Interviewer: The target is eukaryotic translation elongation factor 1 from Echinococcus: MVSADLETLNILSLENPSLRATNDYEKALTYQYLEWKQKFVGFSGNKANQKSQLTALSEDLMSRVFLTGNSLKGIDIVIARCIEDHLFGMSFDEKEKLCGALRWYTLVQKLYPSLMFVPFQRTKIY

The starting binder is a 114-residue nanobody: QVQLQESGGGLVQAGGSLRLSCAASGSIGKILQAGWYRQAPGKQREFVAISRVVGTAYAGSVKGRFTISRDNAKNTVYLQMNSLEPEDTAVYYCNVQTRGGDYWGQGTQVTVSA

In silico complex, binder last:
């Protein structure tokens, strides 16, 4: 529910003000990804549609550090929490197709460790 | 060299509609993000609409009235503007981000009369 997610974002911002969207651009992107989340959850039981939504998310993240820019925001945590179980359950080959999302998730999880650790690493990448 | 060319601006009465177009010349590559911004006289440029792979987003003042879209085959970005208000009067700028660069159009004037 979008209203519950807005409440969660407010709580996160009260605990850590740096997580608050501060301008119209960041707020608009926050709503965009909340709408994405509602659509993703609405496809429960439809693996093909959920995979398509994760692919779109991963493409958005290929050239960006976080969802709204270069700073971690509450929306990053909300979206990461939404998909953590799906990412954890994926094979290595499936994760490799979502490398933008996996690299992003790993960074968010390191900064907000209550998120589930999701293994995604080739043996010794140098 | 990639250039963005905007069109579709003009004078319209309040309640009317306009469709802005922004066509990319040359090989622009994959568009990662497309957007529209506007600047009224004496004010700073402000965000209007954005399109990413996931979807679209809008400034609160235009949500429900404006729609961003794009035609990737034509390398063209659109802004459909409905229910125009005098407060929408501004120069509208197209912005396109690719791996190769961040490009801006020269702007097109939109004037909404009461």
């Amino acid at each position: 529910m979008v209203s519950a997610d807005l409440e969660t974002l407010n709580i996160l911002s009260l605990e850590n003000p740096s997580l608050r969207a501060t301008n119209d651009y960041e707020k608009a992107l926050t709503y965009q990804y909340l709408e994405w989340k509602q659509k993703f959850v609405g496809f429960s039981g439809n693996k093909a549609n959920q995979k398509s939504q994760l692919t779109a998310l991963s493409e958005d993240l290929m050239s960006r550090v976080f969802l709204t820019g270069n700073s971690l925001k509450g929306i990053d945590i909300v979206i990461a929490r939404c998909i953590e179980d799906h990412l954890f359950g994926m094979s290595f080959d499936e994760k490799e197709k979502l490398c933008g999302a996996l690299r992003w998730y790993t960074l968010v999880q390191k900064l907000y460790p209550s998120l589930m650790f999701v293994p995604f690493q080739r043996t010794k990448i140098y | 060299q990639v250039q963005l060319q905007e069109s579709g601006g003009g004078l319209v009465q309040a309640g009317g509609s306009l469709r802005l177009s922004c066509a990319a010349s040359g090989s622009i590559g994959k568009i990662l993000q497309a957007g529209w911004y506007r600047q009224a006289p004496g004010k700073q440029r402000e965000f209007v609409a954005i399109s990413r792979v996931v979807g679209t987003a809008y400034a609160g003042s235009v949500k429900g009235r404006f729609t961003i879209s794009r035609d990737n085959a034509k390398n063209t970005v659109y802004l459909q503007m409905n229910s125009l208000e005098p407060e929408d009067t501004a120069v509208y700028y197209c912005n396109v981000q690719t791996r190769g660069g961040d490009y801006w159009g020269q702007g097109t004037q939109v004037t909404v009369s009461a």

How does it sit?

Designer: Mostly through CDR2, against a largely helical surface. Numbering each chain sequentially, without an antibody scheme, binder R52 hydrogen-bonds to target Y25, Y33 and the L67 backbone, while the backbones of binder V53 and V54 bond to target D60. Framework residue F47 rests on target D24, Y25 and A28. All structures and binding outcomes here are computed predictions, with nothing measured experimentally.

Interviewer: Binder V54 also lies against target Q32, Y33, W36 and A56. Is the V54T mutant a stronger or weaker binder?

Designer: Much stronger, by prediction, so it becomes the template, the best design so far, on which substitutions are made. Threonine hydrogen-bonds to target Q32 and D60 and reaches L57. Binder Q97 gains a bond to target R64, while binder G55 loses its bond to target Q32. Threonine probably helps by keeping valine's shape while engaging the polar edge of a partly hydrophobic pocket.

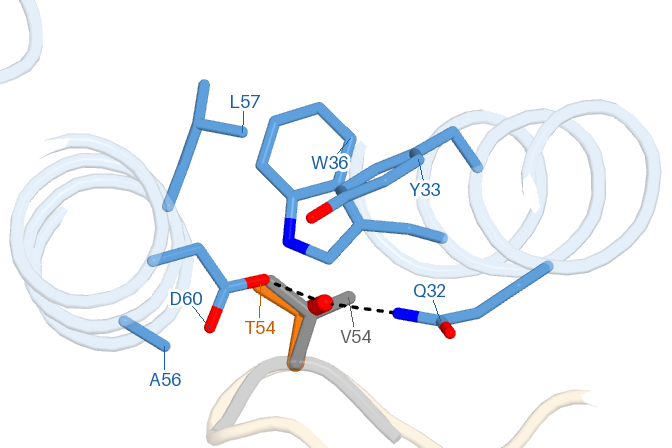
V54T, with the old side chain gray, the new one orange, and target residues including Q32, W36 and D60 blue. Only one of the repeated predictions is pictured each time, with dashes for its possible hydrogen bonds; the text follows the consensus of the predictions, so the two can differ.

Interviewer: Binder V53 leans on target A56 and E59. Is V53T an upgrade?

Designer: No, it's a large predicted downgrade, with no reliable pose. The shape hardly changes, so the likely cost is placing a hydroxyl where a methyl group makes nonpolar contact.

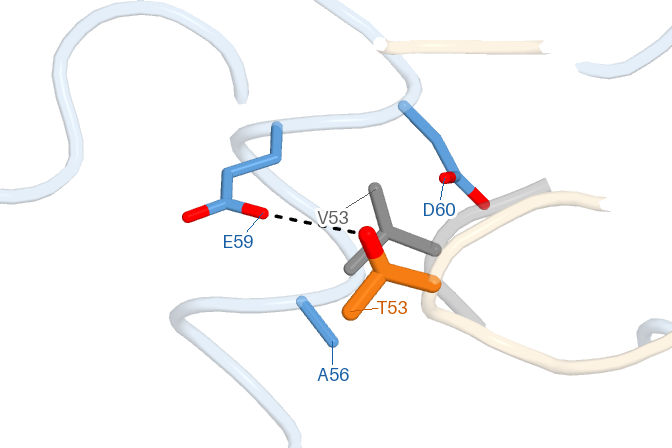
V53T beside target A56, E59 and D60.

Interviewer: In CDR2, I50 touches target Y25 and L29, and T54 bonds to target Q32 and D60. How would you categorise I50E+T54N?

Designer: As sharply affinity-reducing in the prediction. No convincing complex emerges. Glutamate may bury a charge on a hydrophobic patch, and asparagine may fit the pocket poorly, but their effects can't be separated.

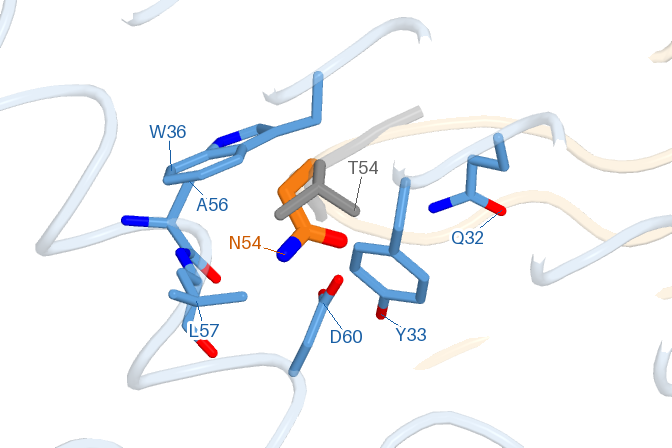
T54N, overlaid on the earlier pose, near target Q32, W36 and D60.

Interviewer: I50R+G55P changes that same contact with target Y25 and L29, plus a CDR2 glycine grazing target Q32. Does it improve or worsen binding?

Designer: It's expected to worsen it greatly, and the binder's placement is uncertain. Arginine also brings charge to that patch, while proline could forbid a backbone shape that glycine allows.

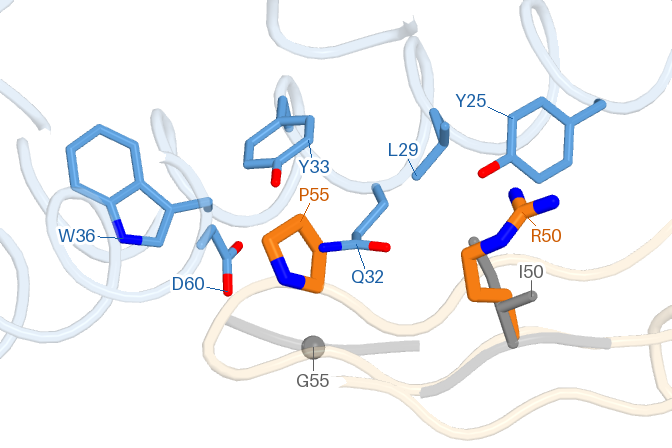
I50R+G55P, overlaid on the earlier pose, near target Y25, L29 and Q32.

Interviewer: Binder T54 occupies the pocket by target Y33 and W36, while binder T56 just brushes target Q32. Is T54R+T56P stronger or weaker than the template?

Designer: Far weaker, as modelled, with no dependable contacts to inspect. Arginine may be too long and charged for the pocket, or proline may distort CDR2.

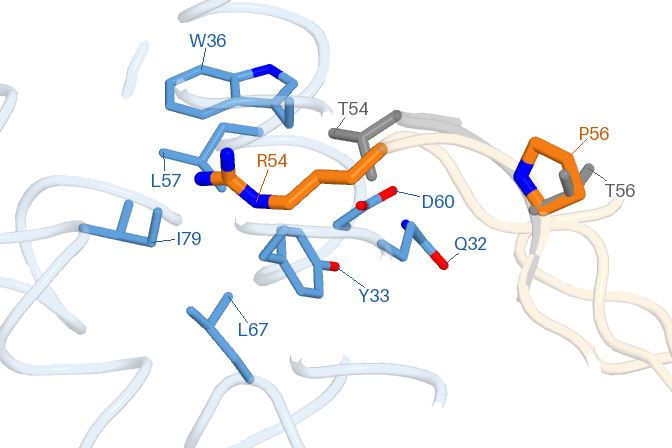
T54R+T56P, overlaid on the earlier pose, near target Q32, Y33, W36 and D60.

Interviewer: Binder G55 has only that glancing contact with target Q32. Is G55D an upgrade?

Designer: No, a steep downgrade is predicted, and the pose is unresolved. Aspartate plausibly puts an unpaired charge near target L29 and Y33.

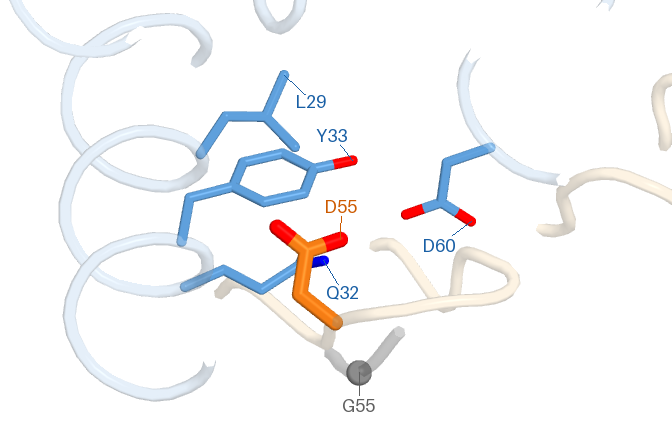
G55D, overlaid on the earlier pose, near target L29, Q32 and Y33.

Interviewer: Binder R52 bonds to target Y25, Y33 and L67, and binder V53 meets target A56 and E59. Where does R52Y+V53L fall?

Designer: It's computed to be strongly affinity-reducing, with no trustworthy arrangement. Tyrosine probably can't reproduce arginine's spread of hydrogen bonds, though leucine's different branching could contribute.

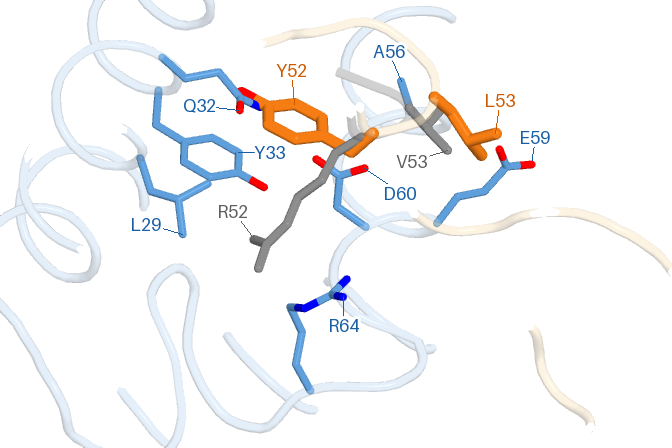
R52Y+V53L, overlaid on the earlier pose, near target Y33, A56, E59 and R64.

Interviewer: Binder T56 skims target Q32, and Q97 in CDR3 hydrogen-bonds to target R64. Does T56S+Q97Y help or hurt?

Designer: It hurts predicted binding badly and leaves the docking unclear. Serine is a modest change at a marginal contact, so I suspect the bulky tyrosine, but this mutant doesn't isolate it.

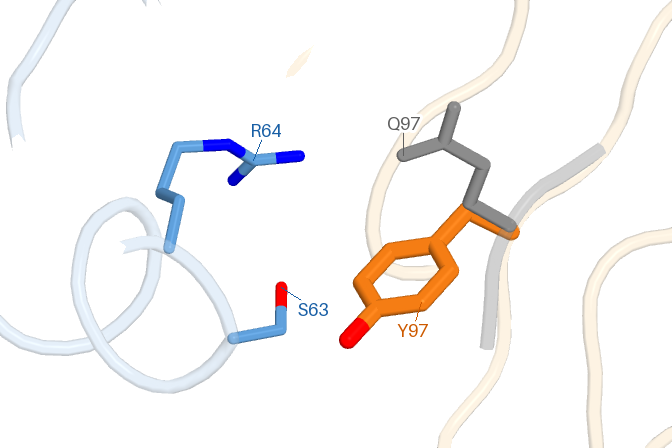
Q97Y, overlaid on the earlier pose, beside target S63 and R64.

Interviewer: R52W+R99M replaces the arginine bonded to target Y25, Y33 and L67, and a CDR3 arginine that scarcely reaches target M62. Stronger or weaker?

Designer: Much weaker in the prediction, without a settled pose. Both mutants with an aromatic at binder position 52 fare poorly, suggesting that arginine's reach and hydrogen bonding matter, although each carries a second substitution.

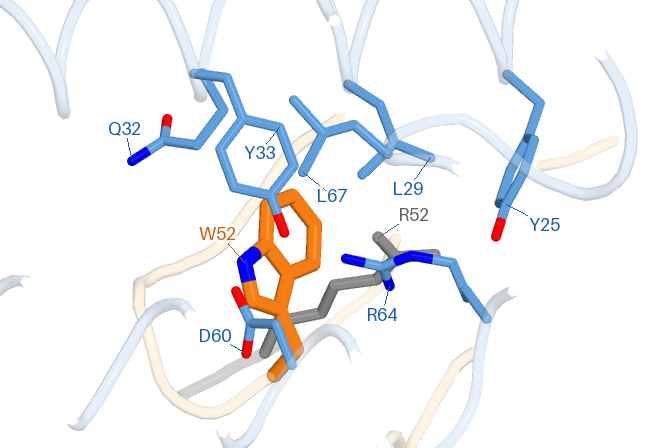
R52W among target Y25, Y33, R64 and L67.

Interviewer: Binder V53 sits against target A56 and E59, and binder R99 has that faint contact with target M62. Is V53I+R99S an upgrade?

Designer: Yes, a predicted upgrade, and it becomes the template. Isoleucine keeps those neighbours and the backbone bond to target D60, while serine makes no lasting contact. The contacts don't explain the gain. Extra nonpolar surface or removal of a peripheral charge could be responsible.

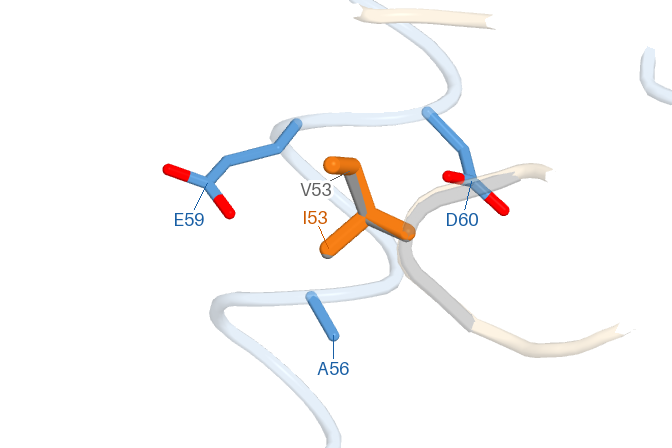
V53I beside target A56, E59 and D60.

Interviewer: In CDR2, I53 now covers target A56 and E59, and A57 touches target A28 and L29. How do you classify I53T+A57D?

Designer: Heavily affinity-reducing, by prediction, with no credible complex. Threonine at 53 is already unfavorable alone, and aspartate probably adds the cost of pressing a charge against nonpolar side chains.

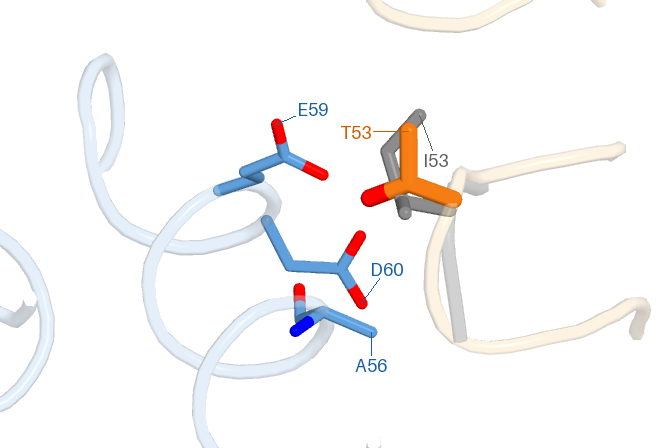
I53T, overlaid on the earlier pose, beside target A56, E59 and D60.

Interviewer: Back to binder G55, at the fringe of target Q32. Does G55F improve or worsen binding?

Designer: It worsens modelled binding. The ring does lie against target L29, Q32 and Y33, and CDR1 gains contacts with target Y25, M62 and S63. But binder T54 loses its bond to target Q32 and its packing against Y33 and L57. The ring seems to unseat its neighbour, costing more than it adds.

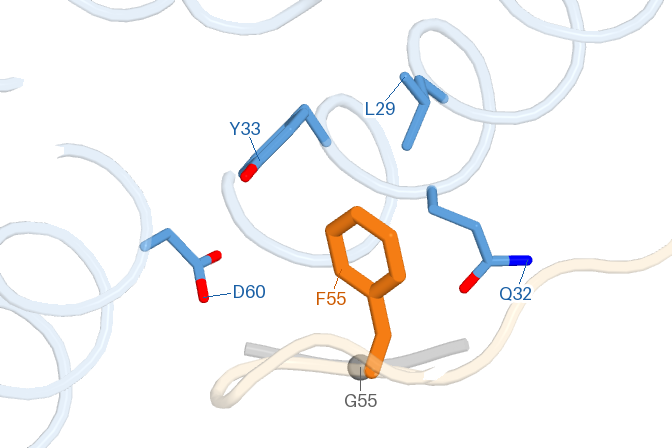
G55F among target L29, Q32, Y33 and D60.

Interviewer: Q33 in CDR1 bonds to and rests against target R64, while binder I53 contacts target A56 and E59. Is Q33R+I53V stronger or weaker?

Designer: It's expected to be far weaker, and can't be placed reliably. Valine at 53 is compatible with earlier templates, so suspicion falls on the new arginine, which target R64 may repel.

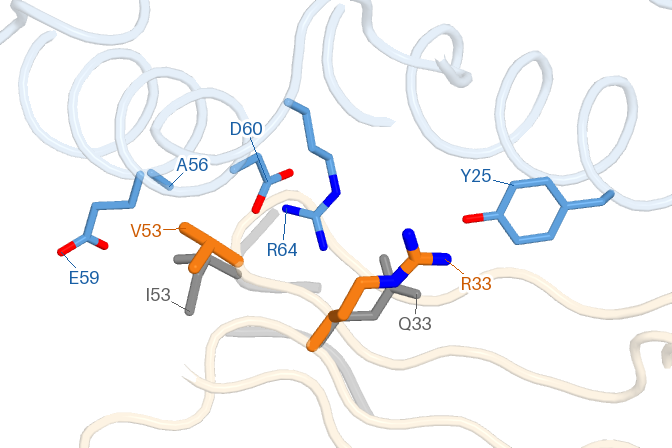
Q33R+I53V, overlaid on the earlier pose, near target Y25, A56, E59 and R64.

Interviewer: I53R+A57F enlarges two binder residues, the first beside target A56 and E59, the second on target A28 and L29. An upgrade?

Designer: No, a major computed downgrade, with no clear binding mode. Phenylalanine may not fit where alanine sits close to the helix, and arginine may sacrifice nonpolar packing.

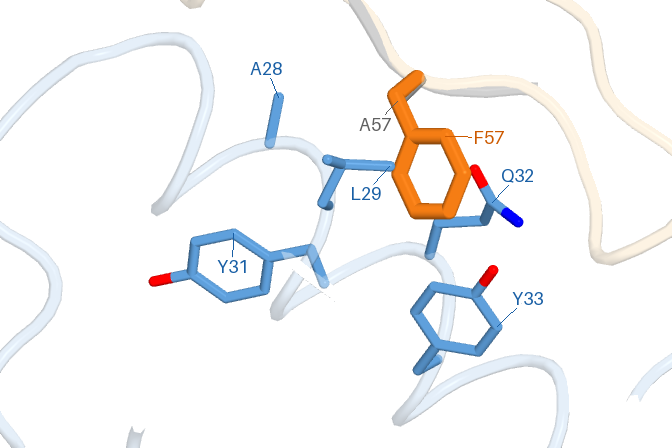
A57F, overlaid on the earlier pose, near target A28, L29 and Q32.

Interviewer: K30 in CDR1 forms a salt bridge with target E59. What category is K30G?

Designer: Severely affinity-reducing, as predicted, and the pose becomes uncertain. Glycine can't make that salt bridge and may also loosen the loop. Either could explain the drop.

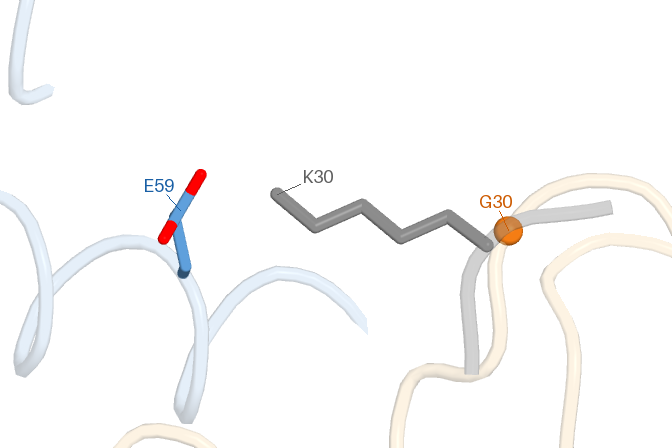
K30G, overlaid on the earlier pose, beside target E59.

Interviewer: Binder T56 hardly meets target Q32, while binder A57 nestles against target A28 and L29. Does T56H+A57R improve things?

Designer: It makes predicted binding much worse, with no well-defined complex. Aspartate, phenylalanine and arginine at binder position 57 all appear in poor mutants. That suggests limited room, though none comes alone.

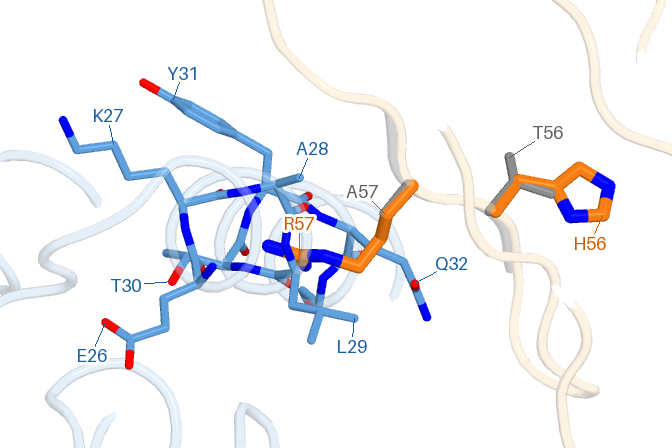
T56H+A57R, overlaid on the earlier pose, near target A28, L29, Y31 and Q32.

Interviewer: Binder T54 bonds to target Q32 and D60 and touches Y33, W36, A56 and L57, while binder G55 grazes target Q32. Is T54L+G55F stronger or weaker?

Designer: Stronger, by prediction, and it becomes the template. Leucine gives up those hydrogen bonds but contacts target Y33, W36, A56, L57 and D60, while phenylalanine covers target L29, Q32 and Y33. CDR1 rearranges its contacts: the L32 backbone bonds to target R64, binder Q33 switches from target R64 to Y25, and binder K30 loses its salt bridge, so that bridge isn't always needed.

Since G55F alone is unfavorable, leucine makes the difference when the ring is present. It probably reaches into the pocket from a loop position where the shorter threonine can't. Its effect without the ring is unknown.

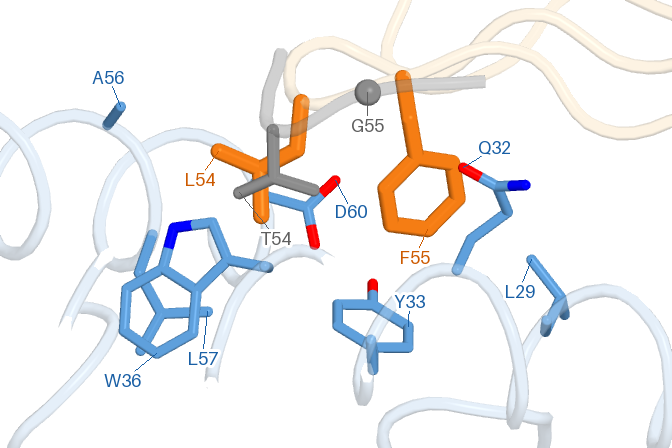
T54L+G55F among target L29, Q32, Y33, W36 and L57.

Interviewer: In this template, binder I53 lies against target E59 and D60. Is I53R an upgrade?

Designer: No, it's a predicted downgrade, even though arginine forms a salt bridge with target E59. A charge pair on a flexible side chain probably doesn't repay the loss of isoleucine's compact packing.

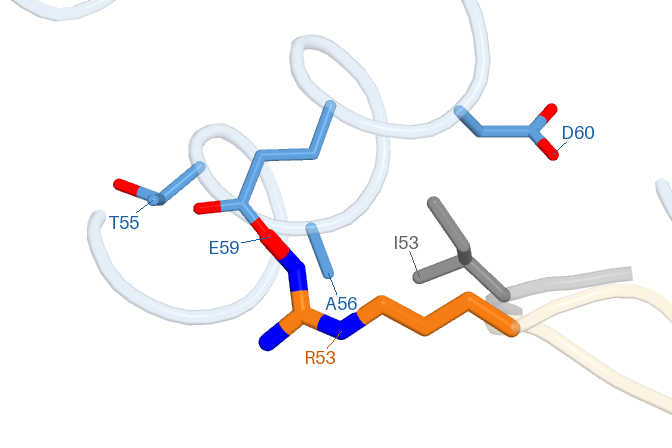
I53R beside target T55, A56, E59 and D60.

Interviewer: Which design comes out best overall?

Designer: The one carrying V53I+V54L+G55F+R99S relative to the start. It is predicted to bind far better than the starting nanobody, with a confidently modelled interface: QVQLQESGGGLVQAGGSLRLSCAASGSIGKILQAGWYRQAPGKQREFVAISRILFTAYAGSVKGRFTISRDNAKNTVYLQMNSLEPEDTAVYYCNVQTSGGDYWGQGTQVTVSA

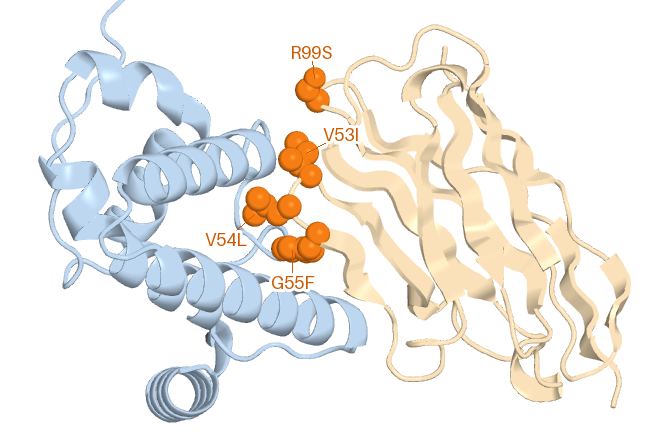
The final complex, with the target pale blue, the binder pale orange and the side chains that differ from the start as orange spheres.

Interviewer: So what does this target want from a binder?

Designer: The predictions favor a hydrophobic CDR2 tip beside a hydrogen-bonding arginine. Binder R52 ties together target Y25, Y33 and the L67 backbone. Binder position 53 suits a branched nonpolar residue such as isoleucine, despite its acidic neighbours. Binder L54 and F55 are favored as a pair, with leucine in the pocket by target W36 and L57 and the ring over target L29, Q32 and Y33.

Around that core, they favor keeping binder I50 nonpolar and A57 small, with neutral Q33 and lysine at 30 in CDR1. Binder F47 also supports the interface, though no substitution tests it. They disfavor charge at binder positions 50, 53, 55 and 57, threonine at 53, aromatics at 52, arginine at 33 and prolines in CDR2, with the caution that several of these lessons rest only on paired substitutions.